The site posed a mixed chemical problem: an exposed strand offered backbone groups for hydrogen bonding, while the loops around it set oily side chains among polar and charged ones. It belonged to the nucleotidyl transferase AbiEii toxin of a type IV toxin–antitoxin system from Bacteroidota, and the binder was a 63-residue miniprotein. All structures and changes in binding were computed, not measured.

Target sequence, possibly a single domain: MDVFDEQMLSIWKAFKTHNLAYIMVGGFAVNLHGFQRTTGDVDIWIKDSKENRHAFTQCLQALNYADLPQIETIDFVPGFTTFLLNSGIELDIMTWLKGFDQEDFDNCLAYASIAKIRELEIPFLHINHLLEAKKATSRPKDLIDIIELEKIRKERTD

Starting binder: RIHEVRFFFDDEDDMRATAKKLRKALKADKGLKYSELKILPPQKDDNGDEFFVIRVWFQRKDQ

This is the structural model for those sequences.
């Protein structure tokens, strides 16, 4: 599944339309930095504010996902939430990212890399922050991502 | 249409506190035609660390 597929574009369009504050993380962010490997989940870090949670609910409605407005007020900070969209895409929403303080969101967004398709701008975690997140989780599959991302960073000559 | 949401936790107490809040919120939501909440048995990730899952199914009365 590619971040630019038609069923993915509807997600990004909804996020733009409702001004969601988000950063794409996980396997799709690795793919966007240049290491192509299979990933099945769309992993999104969203700013944890009342206003942004409301924006996310509006995004779900735009994606024809039924509204759970009373659930918006429940604090999900300790974990992540998976929404199974009608397209079959599993959308993983988290309000914090291991390796970062929750106050770090705005800084990570300010440094985020941007994937562009037409008028859509899709922020994904800066390669340094992505490496930091992968090192904090330290799973066996993260070790492979770390190695490949470090090669990519070295080759960029930025 | 019946919708599904899954909540993932690395701490059992956080999961159970959230499940209690979810049950209360689902019961109070008068717009629901149907809802169900299930706590799955403890799961293990690729590193062998435990994680905990709440699954919720719901359907709204409208449309």
């Amino acid at each position: 599944m590619d971040v630019f597929d038609e069923q993915m574009l509807s997600i990004w369009k909804a996020f733009k339309t409702h001004n969601l504050a988000y950063i794409m993380v996980g396997g799709f962010a690795v793919n966007l930095h240049g290491f192509q490997r299979t990933t099945g989940d769309v992993d999104i870090w969203i700013k944890d504010s009342k206003e942004n949670r409301h924006a996310f609910t509006q995004c779900l409605q735009a994606l024809n996902y039924a509204d759970l407005p009373q659930i918006e007020t429940i604090d999900f900070v300790p974990g992540f939430t998976t929404f199974l969209l009608n397209s079959g895409i599993e959308l993983d929403i988290m309000t914090w990212l291991k390796g970062f303080d929750q106050e770090d969101f705005d800084n990570c967004l300010a440094y985020a890399s941007i994937a562009k398709i037409r008028e859509l701008e899709i922020p994904f975690l800066h390669i340094n922050h992505l490496l930091e997140a992968k090192k904090a989780t330290s799973r066996p599959k993260d070790l492979i991502d770390i190695i490949e991302l470090e090669k990519i960073r070295k080759e960029r000559t930025d | 249409r019946i919708h599904e949401v899954r909540f993932f936790f690395d701490d059992e107490d956080d999961m159970r506190a959230t499940a209690k809040k979810l049950r209360k919120a689902l019961k109070a939501d008068k717009g629901l035609k149907y809802s169900e909440l299930k706590i799955l048995p403890p799961q293990k990730d690729d590193n062998g660390d435990e994680f905990f899952v709440i699954r919720v199914w719901f359907q709204r009365k409208d449309q």

The binder's first strand paired with the target's, Arg6 bonding through its backbone to target Thr82 and Phe8 to target Phe80. Its first helix rested on target Ile74, and its fourth strand lay against the target loop from Tyr65 to Leu68. Each step made substitutions in the parent sequence, meaning the best binder up to that point.

The first step changed Asp14 to Glu, at a helix position that grazed target Pro78. Following this substitution, the complex showed about the same predicted binding, and the parent sequence was kept. The longer acid brushed target Val77 instead, and binder Leu22 met target Gln70, apparently to little effect.

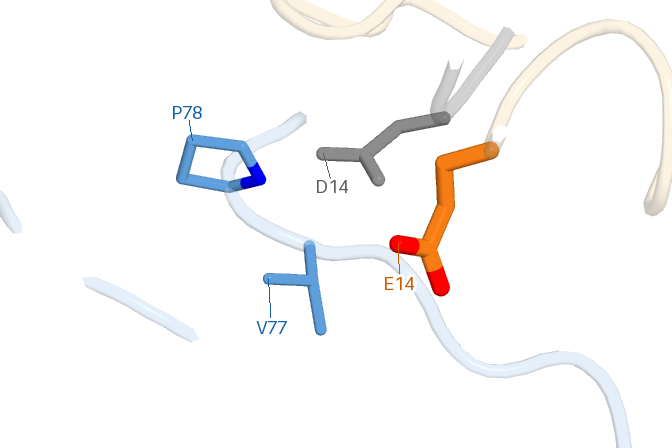
Asp14 to Glu, with the old side chain in gray, the new one in orange, and target Val77 and Pro78 in blue. Here and below, any dashes link polar atoms that lie close in one sampled model; the text counts only contacts that most of the models share.

Next came Phe8 to Leu, where the ring had rested on target Phe80. Relative to the parent sequence, modelled binding persisted essentially unchanged, and leucine was not adopted. It kept both the packing and the backbone bond, while binder Phe9 and Asp10 settled against target Pro78. A phenyl ring therefore seemed dispensable here.

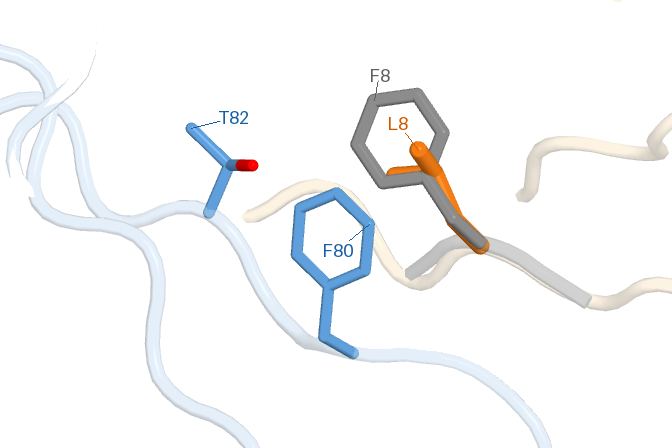
Phe8 to Leu, beside target Phe80 and Thr82.

The third step combined Phe7 to Tyr, Phe8 to His and Phe58 to His. On the target, Phe7 had touched Thr81, Phe8 had touched Phe80, and Phe58 had covered Tyr65, Ala66 and Leu68. Following these substitutions, the complex was predicted to be more stable, and the variant became the parent sequence.

Tyr7 stayed on target Thr81, His58 lost target Tyr65, and binder His3 gained a hydrogen bond to the backbone of target Asn64. His8 kept the old contacts and added a hydrogen bond to the backbone of target Phe80. A ring that both packs and bonds plausibly suited the strand edge, though this step could not apportion credit.

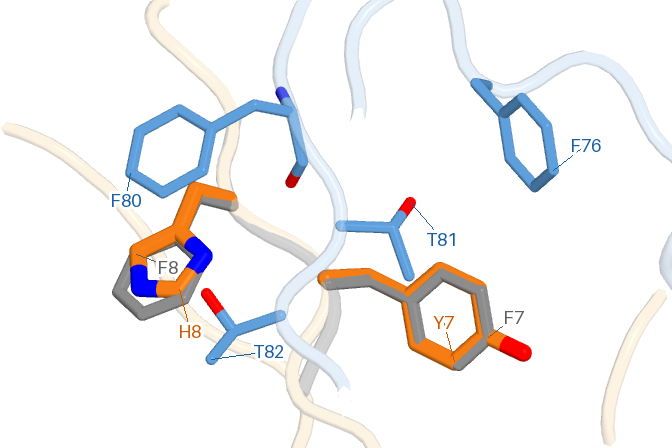
Phe8 to His and Phe7 to Tyr, with target Phe76, Phe80, Thr81 and Thr82.

Asp14 to Glu was then tried in this background, where the aspartate still only skimmed target Pro78. The variant was expected to bind more weakly than its parent and was dropped. Glu14 packed against that proline, and the hydrogen bond from binder His3 moved from target Asn64 to Ala66. These contacts did not clearly explain why a formerly neutral substitution now hurt.

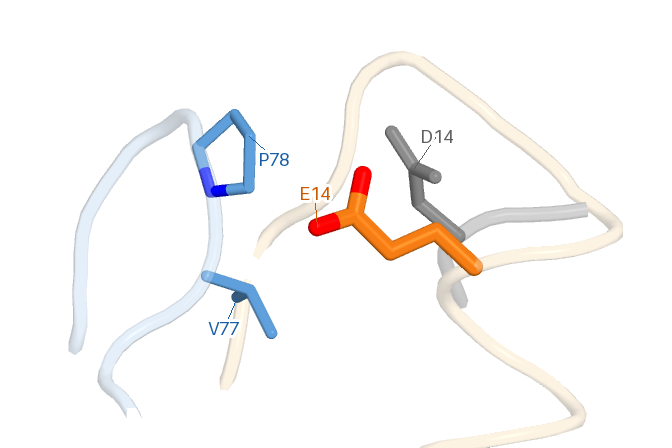
Asp14 to Glu, near target Val77 and Pro78.

Asp10 to Tyr altered a binder loop residue that also lay at the fringe of target Pro78. The substitution was computed to be roughly affinity-neutral and was not retained. The new ring leaned on target Gly79, while binder His3 lost its bond to target Asn64; the changes may have cancelled, or both may have been minor.

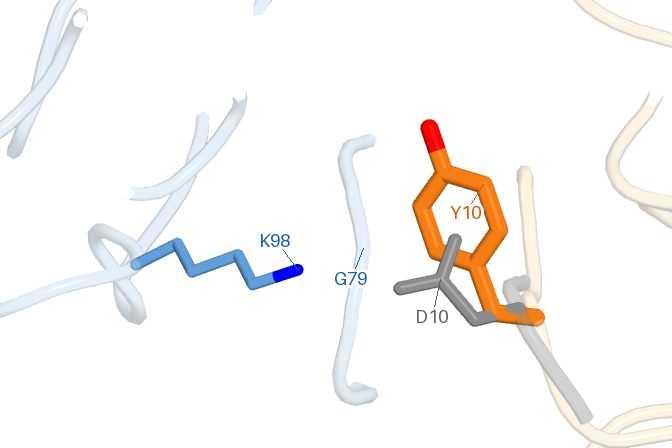
Asp10 to Tyr, with target Gly79 and Lys98.

The sixth step joined His8 to Phe, Asn47 to Tyr and Arg60 to Phe. His8 had engaged target Phe80, loop residue Asn47 had touched target Arg139, and Arg60 had lain along target Ala66 and Asp67, bonding to the latter's backbone. Predicted engagement faded sharply, and the parent sequence stood. No reliable bound arrangement emerged, so the exchange of polar groups for bulky rings was only a possible cause.

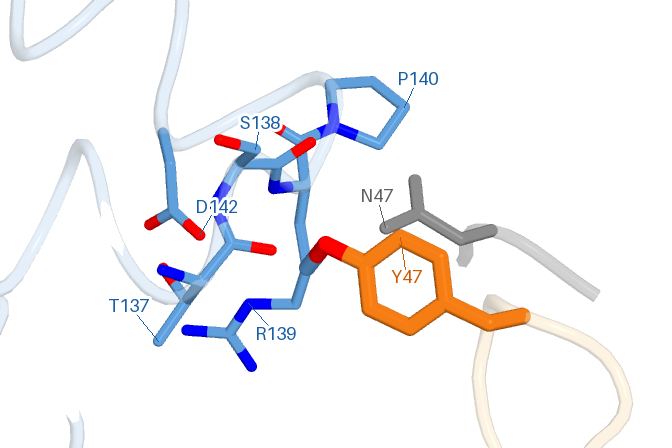
Asn47 to Tyr, with target Thr137, Ser138, Arg139, Pro140 and Asp142.

Tyr7 to Leu came with the helix substitutions Leu22 to His and Leu26 to Phe. Tyr7 had rested on target Thr81 and Leu22 on target Ile74, while Leu26 scarcely reached target Gln70. The resulting complex showed impaired binding in the prediction and was set aside. His22 still met target Ile74, but Leu7 only grazed target Phe80 and Thr81, and Phe26 only grazed target Leu68 and Gln70. Looser packing at position 7 may have contributed.

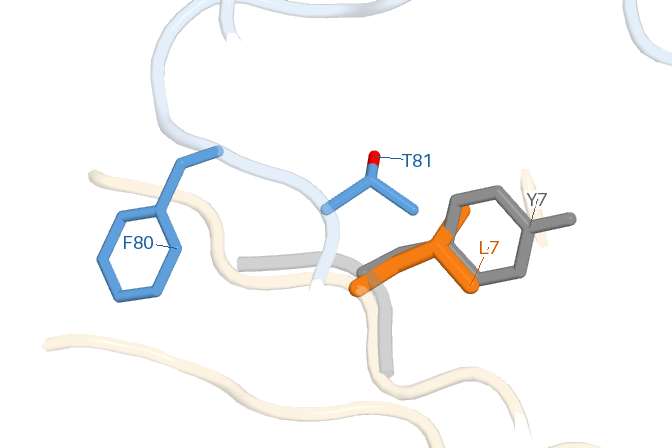
Tyr7 to Leu, opposite target Phe80 and Thr81.

His8 to Gln replaced only the ring that packed against target Phe80 and bonded to its backbone. Relative to the parent sequence, computed binding deteriorated, so histidine stayed. Glutamine preserved the strand pairing and packing but not the additional hydrogen bond, and binder His3 let go of target Asn64. Polarity alone seemed insufficient, perhaps because the rigid imidazole placed its bonding group better than a flexible amide.

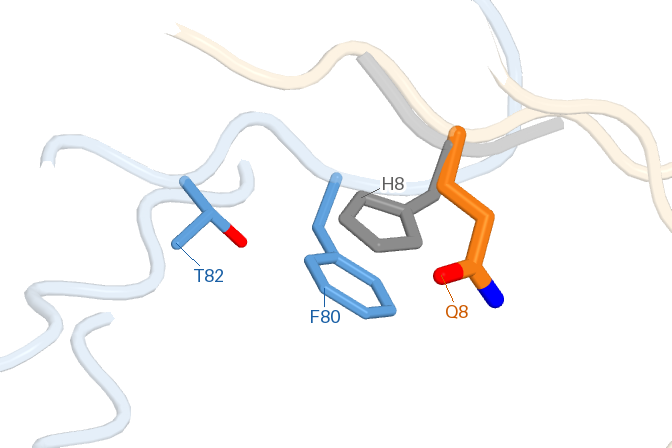
His8 to Gln, beside target Phe80 and Thr82.

The ninth step made Val5 to Ala, Asp10 to Asn and Arg60 to Tyr. Val5 had sat on target Phe83, Asp10 near target Pro78, and Arg60 against target Ala66 and Asp67. The modelled complex was far less stable and was discarded, with no trustworthy placement from which to read contacts. Loss of Arg60 was shared with the sixth step, making it a suspect, but trimming the hydrophobic valine could also have mattered.

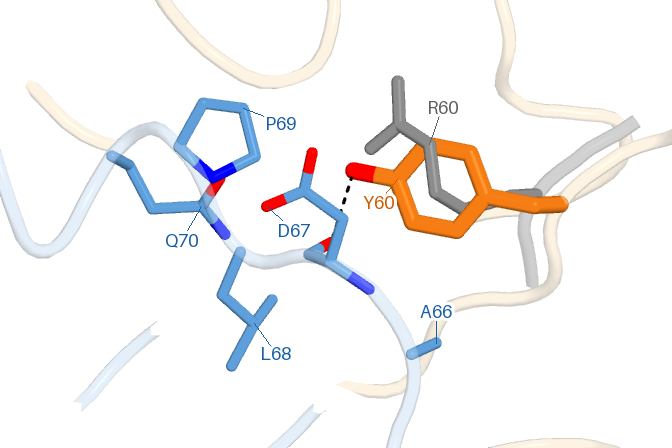
Arg60 to Tyr, with target Ala66 through Gln70.

Arg6 to Tyr was paired with Asp14 to Asn. Arg6 had packed against target Thr82 and formed a salt bridge with target Glu90, whereas Asp14 hardly touched target Pro78. This variant was expected to bind more weakly and was not kept. Tyr6 held the backbone bond but lost the packing and salt bridge, and Asn14 brushed target Val77. A new salt bridge from binder Asp46 to target Lys141 apparently did not compensate.

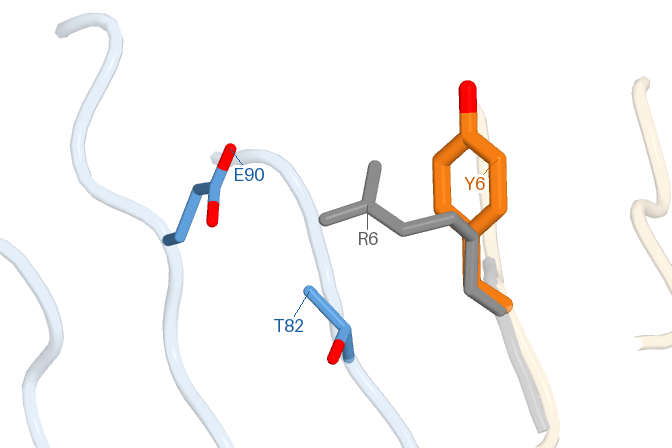
Arg6 to Tyr, with target Thr82 and Glu90.

Asp10 to Glu and Asp29 to Leu changed loop residues in glancing contact with the target, the former at Pro78 and the latter at Pro69 and Gln70. The pair was predicted to be affinity-reducing and was left behind. Each new side chain packed against its neighbouring proline, but binder Arg60 lost its hydrogen bond to target Asp67, which may have outweighed the added packing.

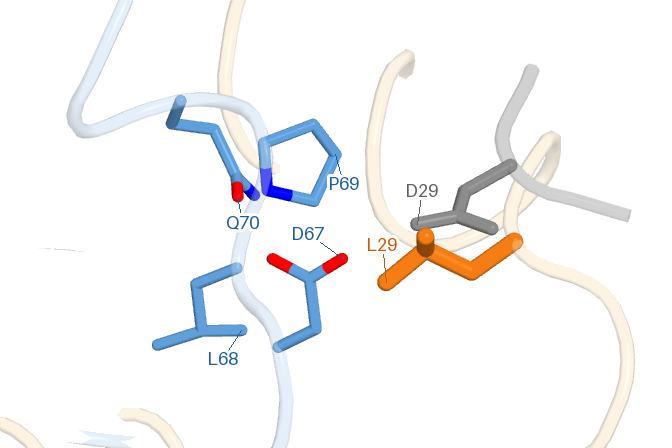
Asp29 to Leu, with target Asp67, Leu68, Pro69 and Gln70.

The twelfth step, Arg6 to Leu, singled out the residue that spanned target Thr82 and Glu90. Engagement with the target faded in the model, and arginine remained. Leucine kept both the backbone bond and the packing at target Thr82, pointing to the missing salt bridge as the likely cost, although binder His3 also lost its bond to target Asn64.

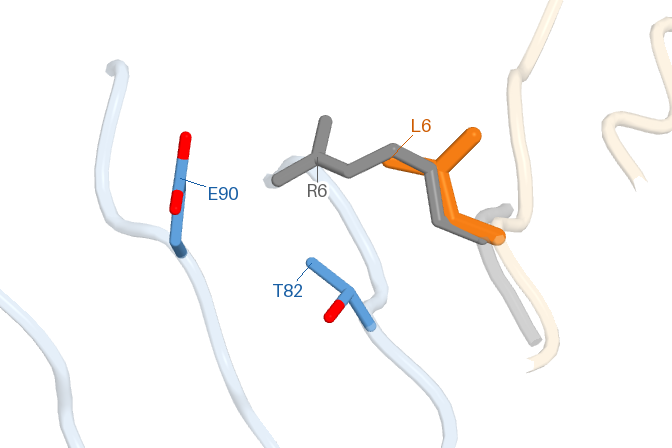
Arg6 to Leu, facing target Thr82 and Glu90.

Arg6 to His put a shorter polar side chain in place of the same partner of target Glu90. Following the substitution, the complex showed impaired predicted binding, and the parent sequence was retained. His6 remained paired with the strand and packed against target Leu84, without a salt bridge. Tyrosine, leucine and histidine all lacked arginine's long, positively charged arm, the simplest explanation for their shared outcome.

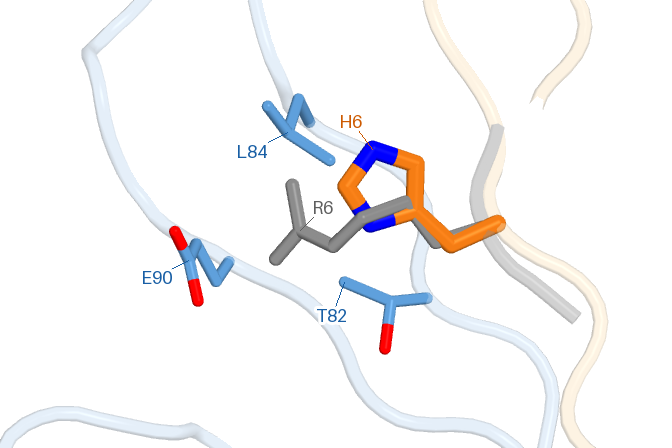
Arg6 to His, with target Thr82, Leu84 and Glu90.

Asp29 to Asn removed the charge from the loop residue bordering target Pro69 and Gln70. Against the parent sequence, modelled binding deteriorated, and the substitution was dropped. Asn29 bonded to the backbone of target Asp67, but binder His3, Asn47 and His58 lost their packing with target Ala66, Arg139 and Leu68, respectively. The new bond seemed to come with a shift that loosened the interface elsewhere.

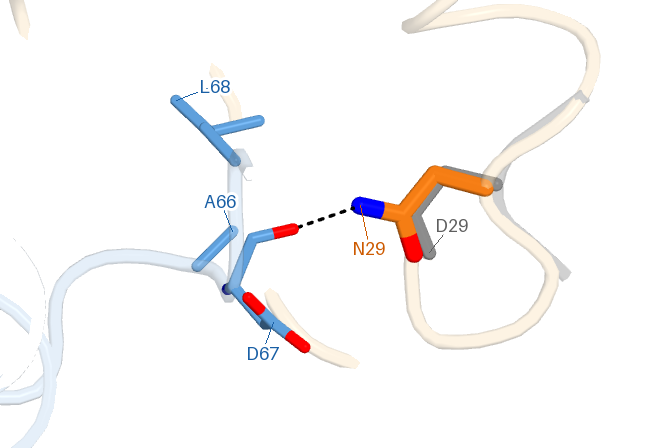
Asp29 to Asn, with the old binder laid onto the new pose beside target Ala66, Asp67 and Leu68.

His3 to Met changed a first-strand residue that lay on target Tyr65 and Ala66 and bonded to the backbone of target Asn64. The complex was computed to be more stable, and this variant became the parent sequence. Methionine kept the packing without the hydrogen bond. Farther along, binder Tyr7 reached target Ile74, and binder Asp10 gained packing and a backbone bond with target Pro78, so the benefit may have come from the seating of the whole strand.

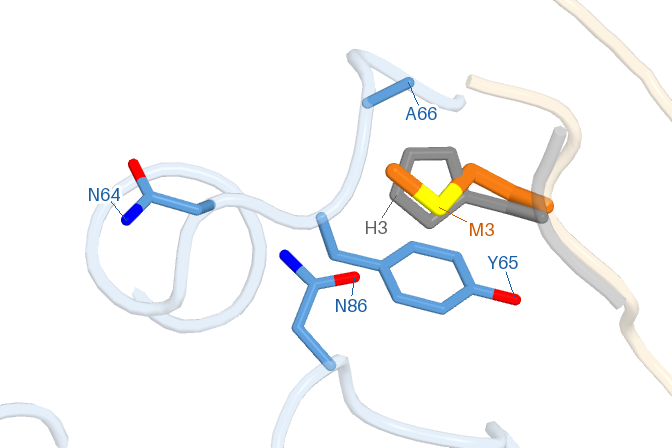
His3 to Met, with target Asn64, Tyr65, Ala66 and Asn86.

Asp29 to Ala followed, in a parent whose aspartate now hydrogen-bonded to target Gln70. The variant was expected to bind more weakly and was not carried forward. Alanine touched target Pro69 instead, and although binder Tyr7 took up a bond to target Gln70, binder Asp10 lost its backbone bond to target Pro78. Every variant lacking Asp29 had fared worse, suggesting that its carboxylate helped position the binder.

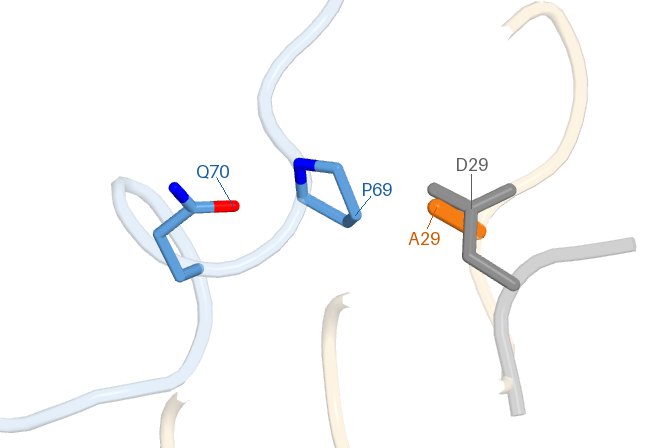
Asp29 to Ala, near target Pro69 and Gln70.

The seventeenth step combined Leu26 to Tyr with His58 to Phe. Leu26 had just reached target Gln70, and His58 had rested on target Leu68. The pair was predicted to be affinity-enhancing and entered the parent sequence. Tyr26 packed against target Leu68 and Gln70, Phe58 again covered target Tyr65, Ala66 and Leu68, and binder His8 gained a hydrogen bond to target Thr82. Enclosing the target's leucine between aromatic rings plausibly outweighed some contacts lost elsewhere, though neither substitution was tested alone.

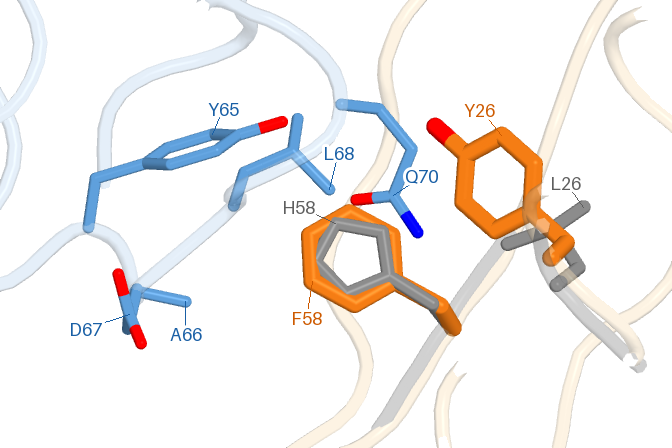
His58 to Phe and Leu26 to Tyr, with target Tyr65 through Leu68 and Gln70.

Tyr7 to Arg, Asp10 to Ser and Phe58 to Met came next. Tyr7 had lain on target Val77 and Thr81, Asp10 now formed a salt bridge with target Lys98, and Phe58 spanned target Tyr65, Ala66 and Leu68. Predicted engagement faded greatly, leaving the parent sequence in place. Arg7 found hydrogen bonds to target Asp75 and Thr81, but Ser10 made no lasting contact. Met58 held only target Leu68, which binder Tyr26 no longer packed against. Losing a charge pair and aromatic coverage together probably exceeded the gains.

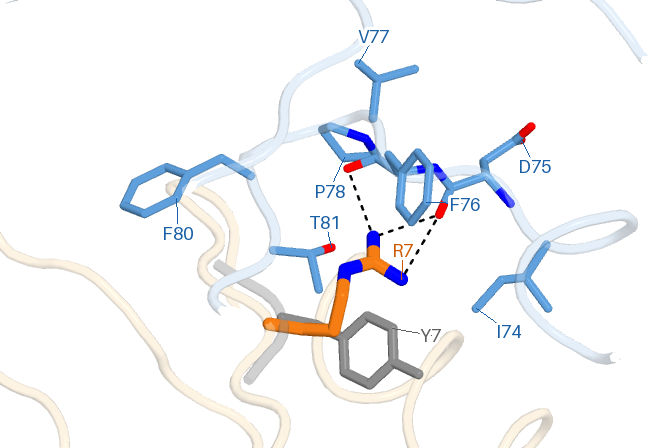
Tyr7 to Arg, with target Ile74 through Pro78, Phe80 and Thr81.

Met3 to His restored the original residue where methionine lay on target Tyr65 and Ala66. Following this substitution, the complex showed improved predicted binding, and histidine was kept. It made the same packing contacts, while binder Asp46 gained contact with target Pro140. The local contacts did not explain why both directions of this exchange had helped; the intervening substitutions at positions 26 and 58 may have altered the preference.

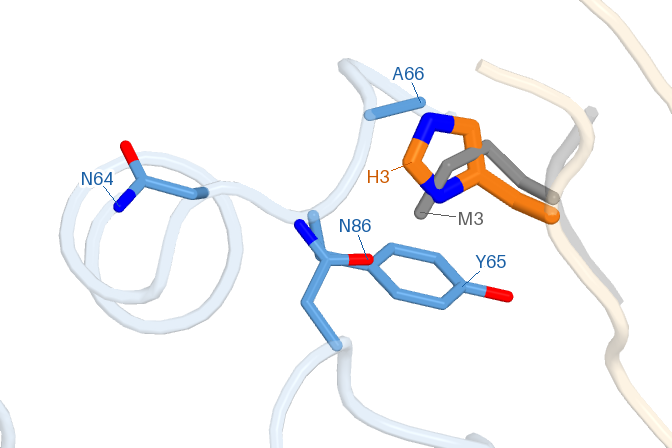
Met3 to His, with target Asn64, Tyr65, Ala66 and Asn86.

That variant was the best design overall: RIHEVRYHFDDEDDMRATAKKLRKAYKADKGLKYSELKILPPQKDDNGDEFFVIRVWFQRKDQ

It differed from the start by Phe7 to Tyr, Phe8 to His and Leu26 to Tyr, and was predicted to bind far better, with a confidently modelled interface.

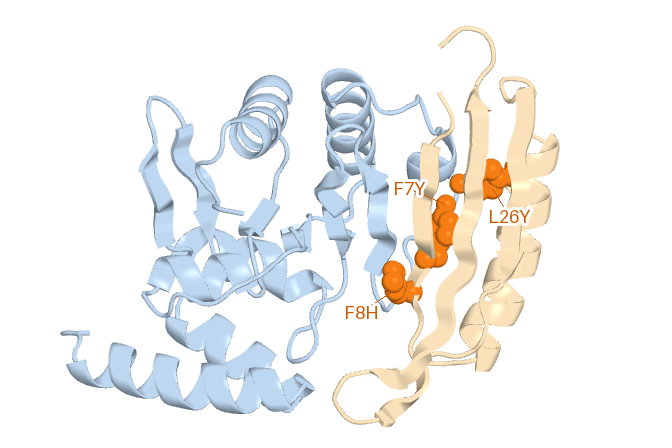
The whole final complex, with the target pale blue, the binder pale orange, and side chains that differ from the start as orange spheres.

The predictions favored a binder strand paired with the backbone of target Phe80, Thr82 and Leu84. Along it, they preferred arginine at position 6 to reach target Glu90, an aromatic residue at 7 over target Val77 and Thr81, and histidine at 8 to combine packing with hydrogen bonding. Beside the strand, they favored aromatic rings at 26 and 58 around target Leu68, and aspartate at 29 near target Gln70. Position 3 packed against target Tyr65 and Ala66 as either histidine or methionine.

The best model also kept Val5 on target Phe83, Asp10 against target Lys98 and Arg60 on the backbone of target Asp67, although the evidence for those contacts came from combined substitutions. The predictions argued against removing the charge at 6 or 29, and more tentatively against a ring at 60 or a nonaromatic residue at 7. Extra packing on the target's loop prolines was not in itself a reason to expect tighter binding.